The target is a bacteriocin immunity protein: MVVQLSNTELKQIFNNLIAGELSREDADRWAYKMMQAFDNDSLEFIPSSDESKLWEGVQYLFGIDTMEEPGEYIHTIEEIEEEFNRKWNS

The starting antibody Fv, its heavy (H:) and light (L:) chains each numbered sequentially: VH: QVQLQESGAELMKPGASVKLSCKTSGYVPPSISIEWLKQRPGHGLEWVGEILLGRGKAKYNEKFKGRATFTADTSSNMAYMQLSSLTTEDSAIYYCARSGYPPILGNRYWGQGTSVTVSS VL: DIVMTQSPSSLSVSAGEKVTLSCKSSQSAFYEKYDVYLLAWYQQKPGQAPKLLIYGASKRKSGVPDRFTGSGSGTDFTLTISSVQAEDLAVYYCQNDLIPPLTFGAGTKLELK

Here is the predicted structure of the unmutated complex.
């Protein structure tokens, strides 16, 4: 089964994460599903010309729930929002 | 697509310090680690430790704690390992490797290795 | 530290034969979050860096021939080469990929007769 990834879907994940409506763990698991689909040759990027940008977004979100110390994520919500605006919110 | 380039061979004397470098290409997301590994002739592979490039947090194999120091420069995609108080037992090939943490998707890539020779 | 025990230490076979390499860990490398064993297998040819063959105990890295199969669970893992080729001459390592320090087995040297 082909899994499709678009700019709209990626932006939705980021927006929900930033708003606190999606946990970092759930964002990581979404990214994991995309990476599994990629490994199985079943991931389609829409449009295909955005593949690099979309794939970087998946890679950013994979492991987003990583903690440097107990209770301390590697990035704050503010840092996530800044990176989103720089790379994916256009 | 991901490529790692390690610094060149080092000839060192006992008691000195050496600093090895590892440059990664491509996109570097926040959960990327650079790992360091040691391989002496006739011995297997030893994990020296790792550093998260995004925040600079390092974990060390206890065998190397206090002698190995990892640093990173995220603006240049560089990681460094400094090894101090060298002995002839530190003569080895040292590899850097890049992995997504945790490495559940086979996304580990190895550098070509740096030879360090410590001779009196 | 997790101790990784590989057997045999060396093995000499003819091309086309099936070989099975063993790796036993002193404790489980099971990662509950993703329901996988974080156990890796590497091939190292003379003068080269290790090359990842198998990750997650049983997943073949892209570009690795399908004659290489990883299997196992708990603490007992195997790497099987269904029909050994001349280019498979190497040392094979297993690695604990879960609990730092990320320890390696001592390796199995594969030689062709």

All binding effects described here come from predicted structures, not laboratory tests.

## Design 1: H:K57N + L:Y34V

Placed in the starting template, H:K57N + L:Y34V shifted predicted binding unfavorably. H:Lys57 had rested against target Glu68 and formed a salt bridge with Glu69, while L:Tyr34 had hydrogen-bonded to target Asp28 and packed against Tyr32. The variant could not be positioned reliably, and either mutation may have been responsible. Both were dropped.

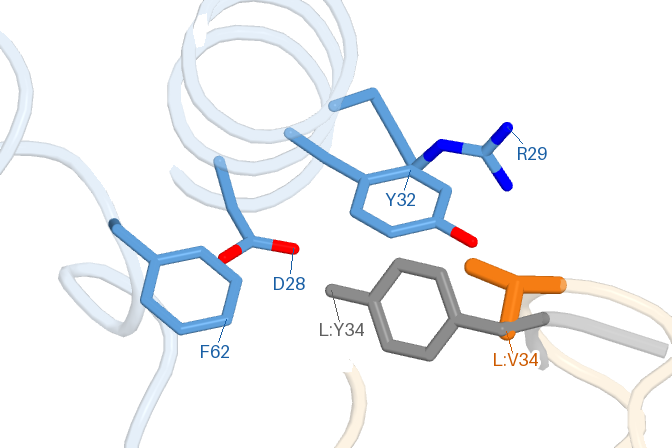
L:Y34V beside target Asp28, Arg29 and Tyr32, with the old side chain gray, the new one orange and the target blue. The close-ups each come from a single predicted structure, whose polar contacts are dashed; the text counts only contacts that most of the models share.

## Design 2: L:D97I

For L:D97I, the prediction was favorable. Neither side chain touched the target consistently, so the benefit was probably indirect. Elsewhere, H:Arg108 and L:Tyr55 gained contacts with target Asp39, although H:Arg55 lost its salt bridge to target Glu79. This design became the template.

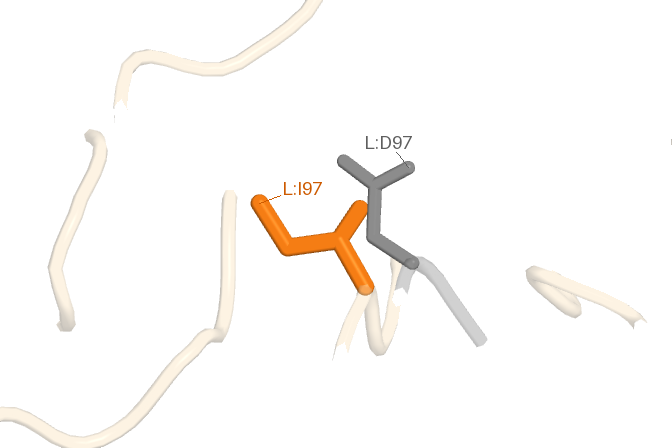
L:D97I, with no target residue close enough to show.

## Design 3: H:P102V + H:R108V

The computed verdict on H:P102V + H:R108V was a large loss. H:Pro102 had only grazed target Phe62, whereas H:Arg108 had formed a salt bridge with target Asp39. Losing the charge or loosening the loop could have mattered, but the modelled complex was too uncertain to tell. The template stayed.

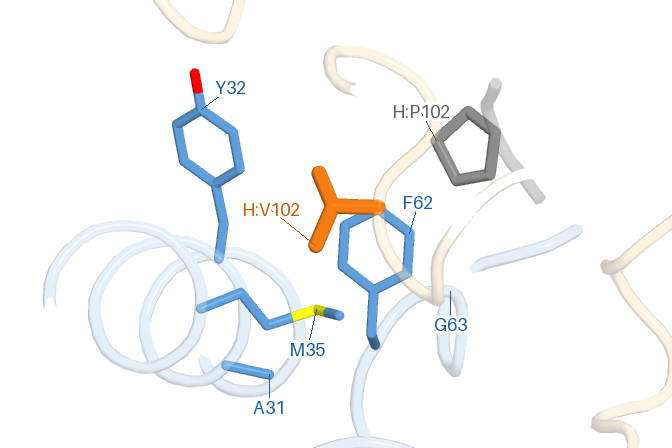
H:P102V laid onto the earlier design's pose, near target Tyr32, Met35 and Phe62.

## Design 4: L:Y55R

With L:Y55R, the modelled association deteriorated. The framework residue L:Tyr55 had both packed against target Asp39 and hydrogen-bonded to it. Arginine offered a salt bridge instead, but L:Ser62 lost its hold on the same aspartate. Complementary charge apparently could not replace the tyrosine's fit, and the mutation was discarded.

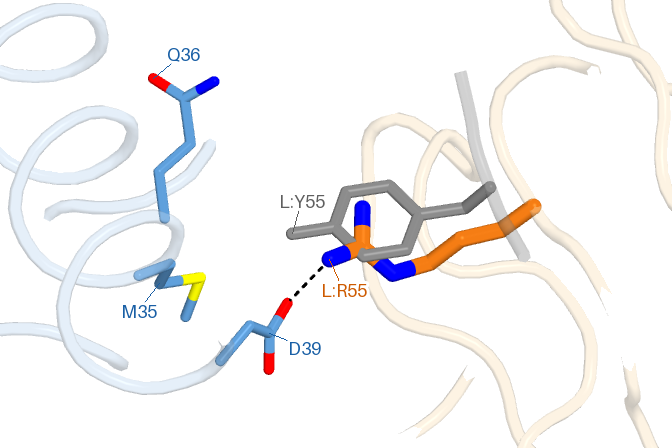
L:Y55R near target Met35, Gln36 and Asp39.

## Design 5: L:Y55Q

Next came L:Y55Q, which hurt predicted binding. Glutamine scarcely reached target Asp39, and L:Ser62 again lost its contacts there. A flexible polar side chain seemed a poor substitute for a hydroxyl held out on a rigid ring, so the tyrosine remained.

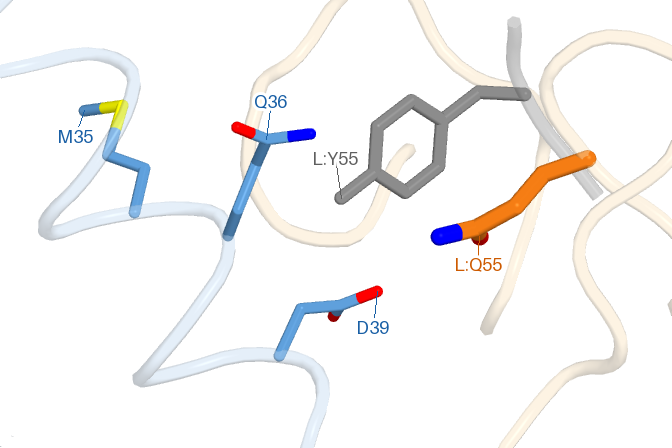
L:Y55Q near target Met35, Gln36 and Asp39.

## Design 6: L:K61F

Introduced into the template, L:K61F shifted predicted binding favorably and was kept. Lysine and phenylalanine both merely brushed target Asp39, and L:Ser62 lost a backbone hydrogen bond to that residue. The contacts did not explain the gain.

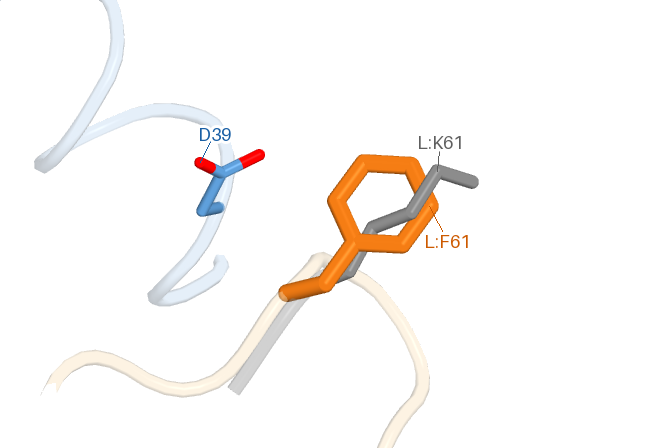
L:K61F beside target Asp39.

## Design 7: L:Y34F + L:Y55V

For L:Y34F + L:Y55V, the prediction was strongly unfavorable. L:Phe34 still lay against target Arg29 and Tyr32 but lacked the hydroxyl that had bonded to Asp28. The short L:Val55 lost both the packing and the hydrogen bond with target Asp39. Their costs could not be separated, and neither was kept.

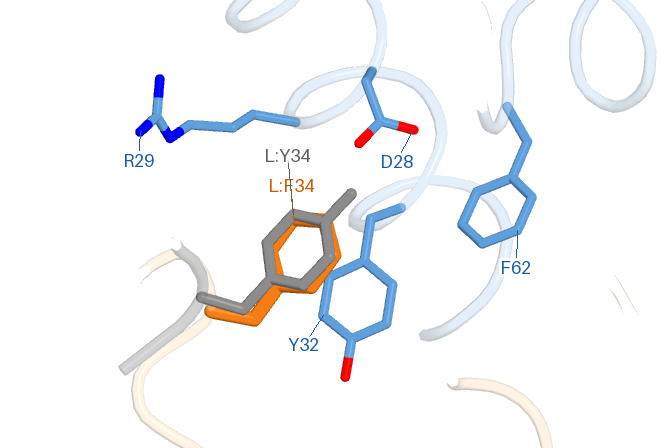
L:Y34F among target Asp28, Arg29 and Tyr32.

## Design 8: H:S31T

The computed verdict on H:S31T was neutral. Serine had touched target Gly63 and hydrogen-bonded to its backbone, while threonine bonded to the backbone of neighboring Phe62. It looked like an even trade, and the template kept serine.

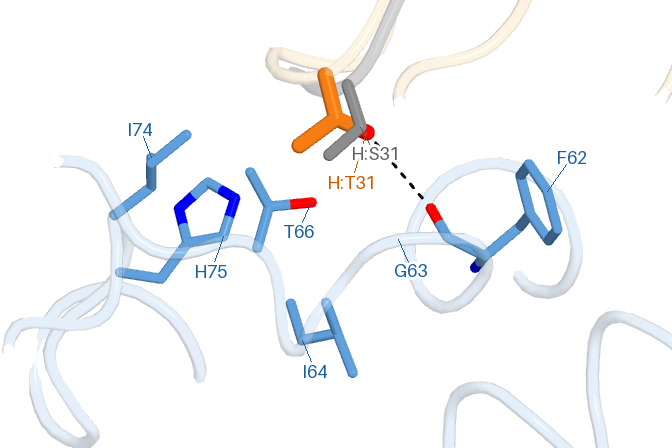
H:S31T near target Phe62, Gly63 and Thr66.

## Design 9: L:K59T

With L:K59T, the modelled association improved. Lysine had hardly met target Gln36, but threonine packed against it and formed a hydrogen bond, suggesting that a short polar side chain suited this amide. L:Phe61 also settled against target Asp39, and L:Tyr34 against target Asp28. The mutation joined the template.

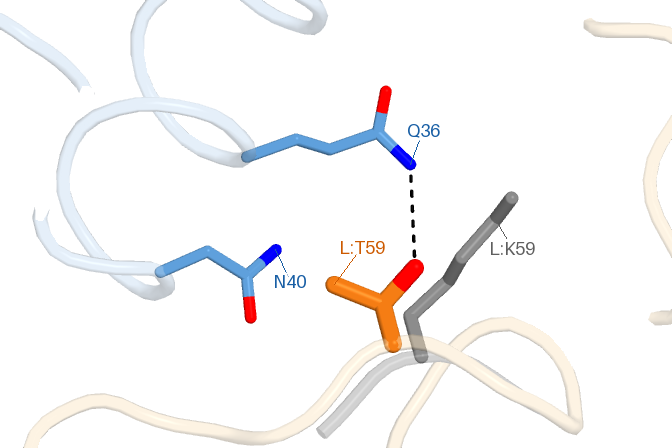
L:K59T beside target Gln36 and Asn40.

## Design 10: H:Y27R + L:S62N

Then came H:Y27R + L:S62N, which badly hurt predicted binding. H:Tyr27 had lain against target Glu56 and Gln59. Arginine formed a salt bridge with Glu56, but lost Gln59 and sat near the target's positively charged Lys87. L:Asn62 kept serine's packing against target Asp39 and added hydrogen bonds to Asp41 and the backbone of Phe38 and Asp39. Despite these new polar contacts, the pair was dropped.

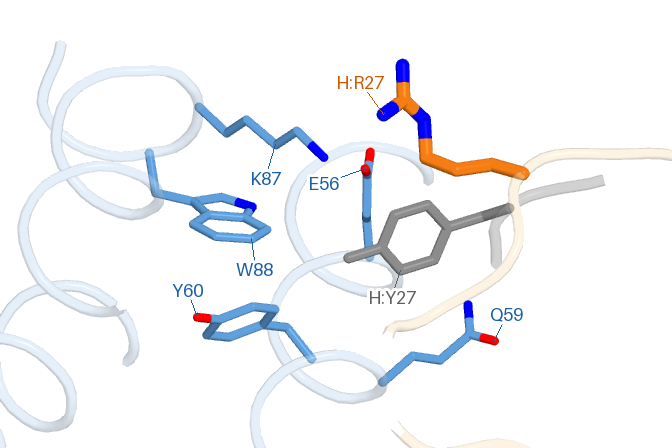
H:Y27R near target Glu56, Gln59 and Lys87.

## Design 11: H:S31T

Placed in the newer template, H:S31T left predicted binding about where it was. Hydrogen bonds to target Thr66 and the Gly63 backbone gave way to bonding with the Phe62 backbone, and some heavy-chain contacts with target Glu68 disappeared. Either small hydroxyl side chain seemed acceptable, and serine stayed.

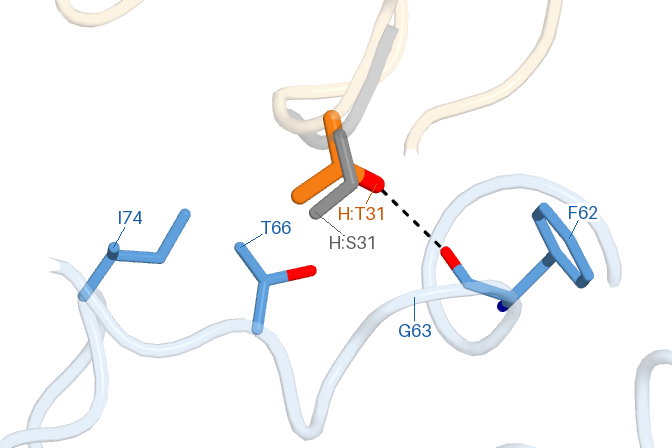
H:S31T beside target Phe62, Gly63, Thr66 and Ile74.

## Design 12: L:F61L

For L:F61L, the prediction was sharply unfavorable. Phenylalanine had packed against target Asp39, which leucine only skimmed. L:Tyr55 also lost contact with target Gln36, although L:Ser62 gained hydrogen bonds. The broad ring may have supported this patch better than leucine or the original lysine could, and it was retained.

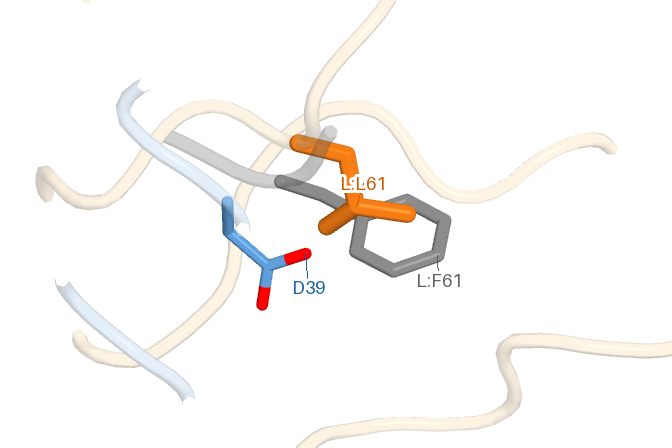
L:F61L beside target Asp39.

## Design 13: H:L105F

The computed verdict on H:L105F was a loss. Both residues nestled against target Tyr32, Met35 and Phe62, but L:Thr59 lost its packing against target Gln36. The larger ring may have fitted the hydrophobic patch less comfortably, though its own contacts gave no clear explanation. Leucine stayed.

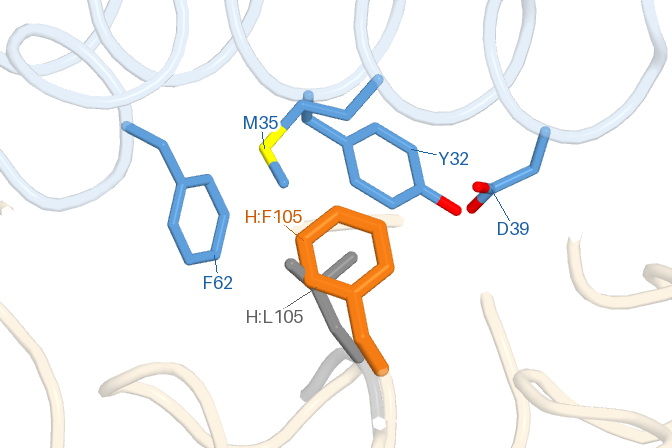
H:L105F among target Tyr32, Met35 and Phe62.

## Design 14: L:D35E

With L:D35E, the modelled association seemed to hold. Aspartate had only grazed target Arg29, and glutamate made no lasting contact. Lengthening a peripheral side chain without changing its charge apparently mattered little, and the template was unchanged.

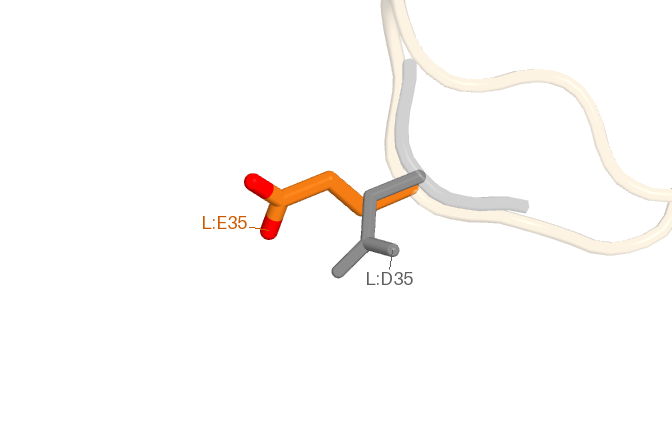
L:D35E, with no target residue close enough to show.

## Design 15: L:K33Y

Next was L:K33Y, which made little difference to predicted binding. L:Lys33 had formed a salt bridge with target Asp65 and, through its backbone, a hydrogen bond to Arg29. Tyrosine instead packed against target Glu25 and Arg29 and bonded to the Glu25 backbone. The exchanges presumably balanced, and lysine remained.

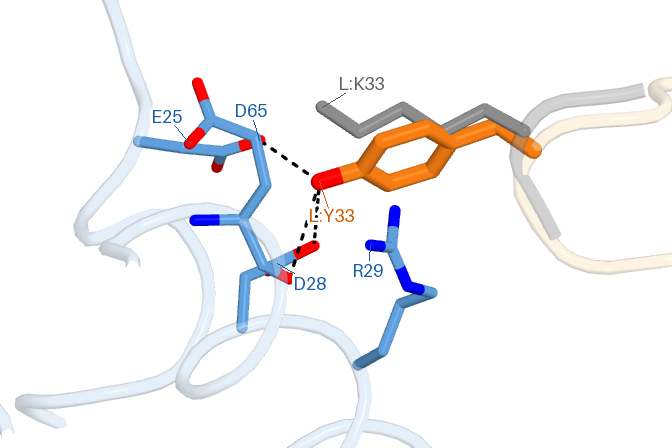
L:K33Y near target Glu25, Arg29 and Asp65.

## Design 16: H:Y27R

Placed alone in the template, H:Y27R shifted predicted binding very unfavorably and was discarded. Arginine again paired with target Glu56 and approached Lys87, while the tyrosine's packing against Glu56 and Gln59 vanished. This mutation was therefore enough to produce a large loss like that of Design 10, plausibly through lost packing and charge repulsion.

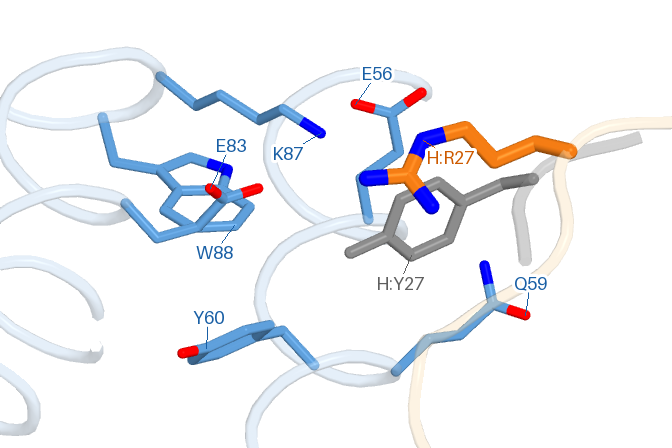
H:Y27R among target Glu56, Gln59, Tyr60 and Lys87.

## Design 17: L:Y55L

For L:Y55L, the prediction was strongly unfavorable. Leucine still touched target Asp39 but could not hydrogen-bond to it, and both this position and L:Thr59 lost contact with target Gln36. Together with the other substitutions here, this suggested that the site rewards tyrosine's combination of ring and hydroxyl. Tyrosine stayed.

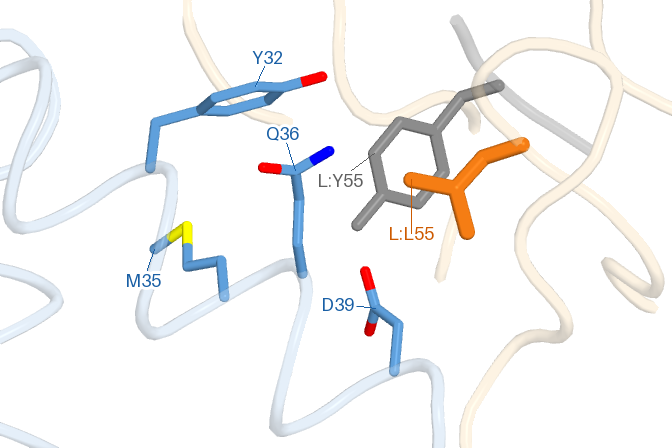
L:Y55L near target Met35, Gln36 and Asp39.

## Design 18: H:G100Y + L:A29L

The computed verdict on H:G100Y + L:A29L was a gain. H:Gly100 had scarcely touched target Phe62, whereas tyrosine packed against Met35 and Phe62 and hydrogen-bonded to Gln59. Neither L:Ala29 nor L:Leu29 made consistent target contact. Elsewhere, H:Leu52 met target Ile74, and H:Arg55 regained its salt bridge to target Glu79. Filling empty space with tyrosine is a plausible explanation, but neither mutation was tried alone. Both were kept.

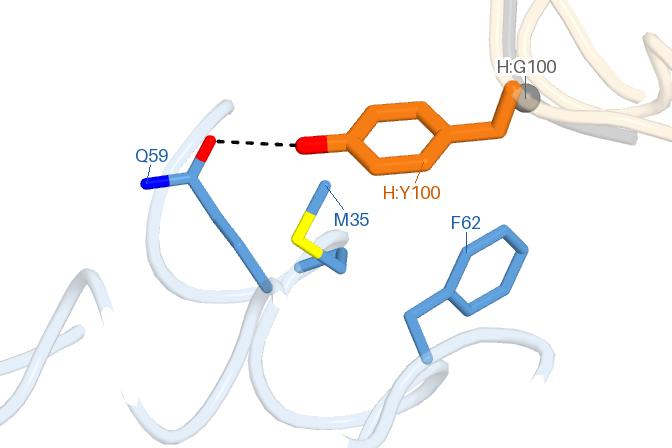
H:G100Y among target Met35, Gln59 and Phe62.

## The final template

Design 18 was the best overall, with far better predicted binding than the start. It carried L:D97I + L:K61F + L:K59T + H:G100Y + L:A29L.

Its sequence: VH: QVQLQESGAELMKPGASVKLSCKTSGYVPPSISIEWLKQRPGHGLEWVGEILLGRGKAKYNEKFKGRATFTADTSSNMAYMQLSSLTTEDSAIYYCARSYYPPILGNRYWGQGTSVTVSS VL: DIVMTQSPSSLSVSAGEKVTLSCKSSQSLFYEKYDVYLLAWYQQKPGQAPKLLIYGASTRFSGVPDRFTGSGSGTDFTLTISSVQAEDLAVYYCQNILIPPLTFGAGTKLELK

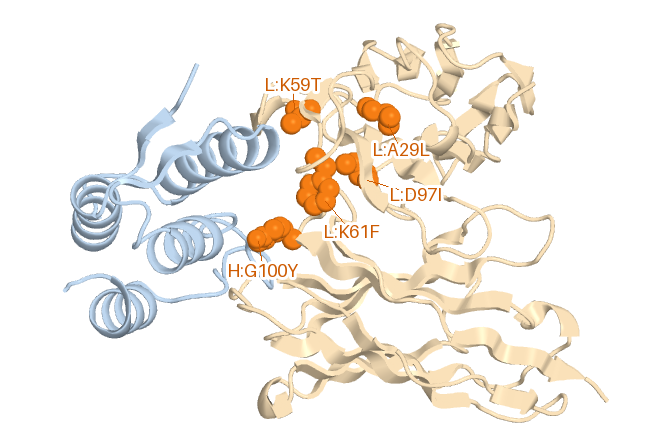
The final complex, with the target pale blue, the binder pale orange and side chains that differ from the start as orange spheres.

## What this target wants

The predictions favored well-fitted hydrophobic side chains over target Tyr32, Met35 and Phe62. H:Ile104, H:Leu105 and H:Tyr100 covered this patch, with H:Leu105 preferred to a bulkier phenylalanine. Around target Gln36 and Asp39, they favored rings alongside polar groups: L:Tyr55, L:Phe61 and the short L:Thr59, with H:Arg108 supplying a salt bridge. Away from direct contact, L:Ile97 was preferred to aspartate.

H:Arg55 and H:Lys57 met the acidic target residues Glu68, Glu69 and Glu79, and L:Tyr34 bonded to target Asp28, though their individual contributions were not isolated. H:Ser31, L:Lys33 and L:Asp35 tolerated the alternatives tried.

The predictions argued most clearly against giving up the aromatic rings of H:Tyr27, L:Tyr55 and L:Phe61. At both tyrosines, arginine gained a salt bridge and still lowered predicted binding, so a nearby acidic residue was not reason enough to add a positive charge.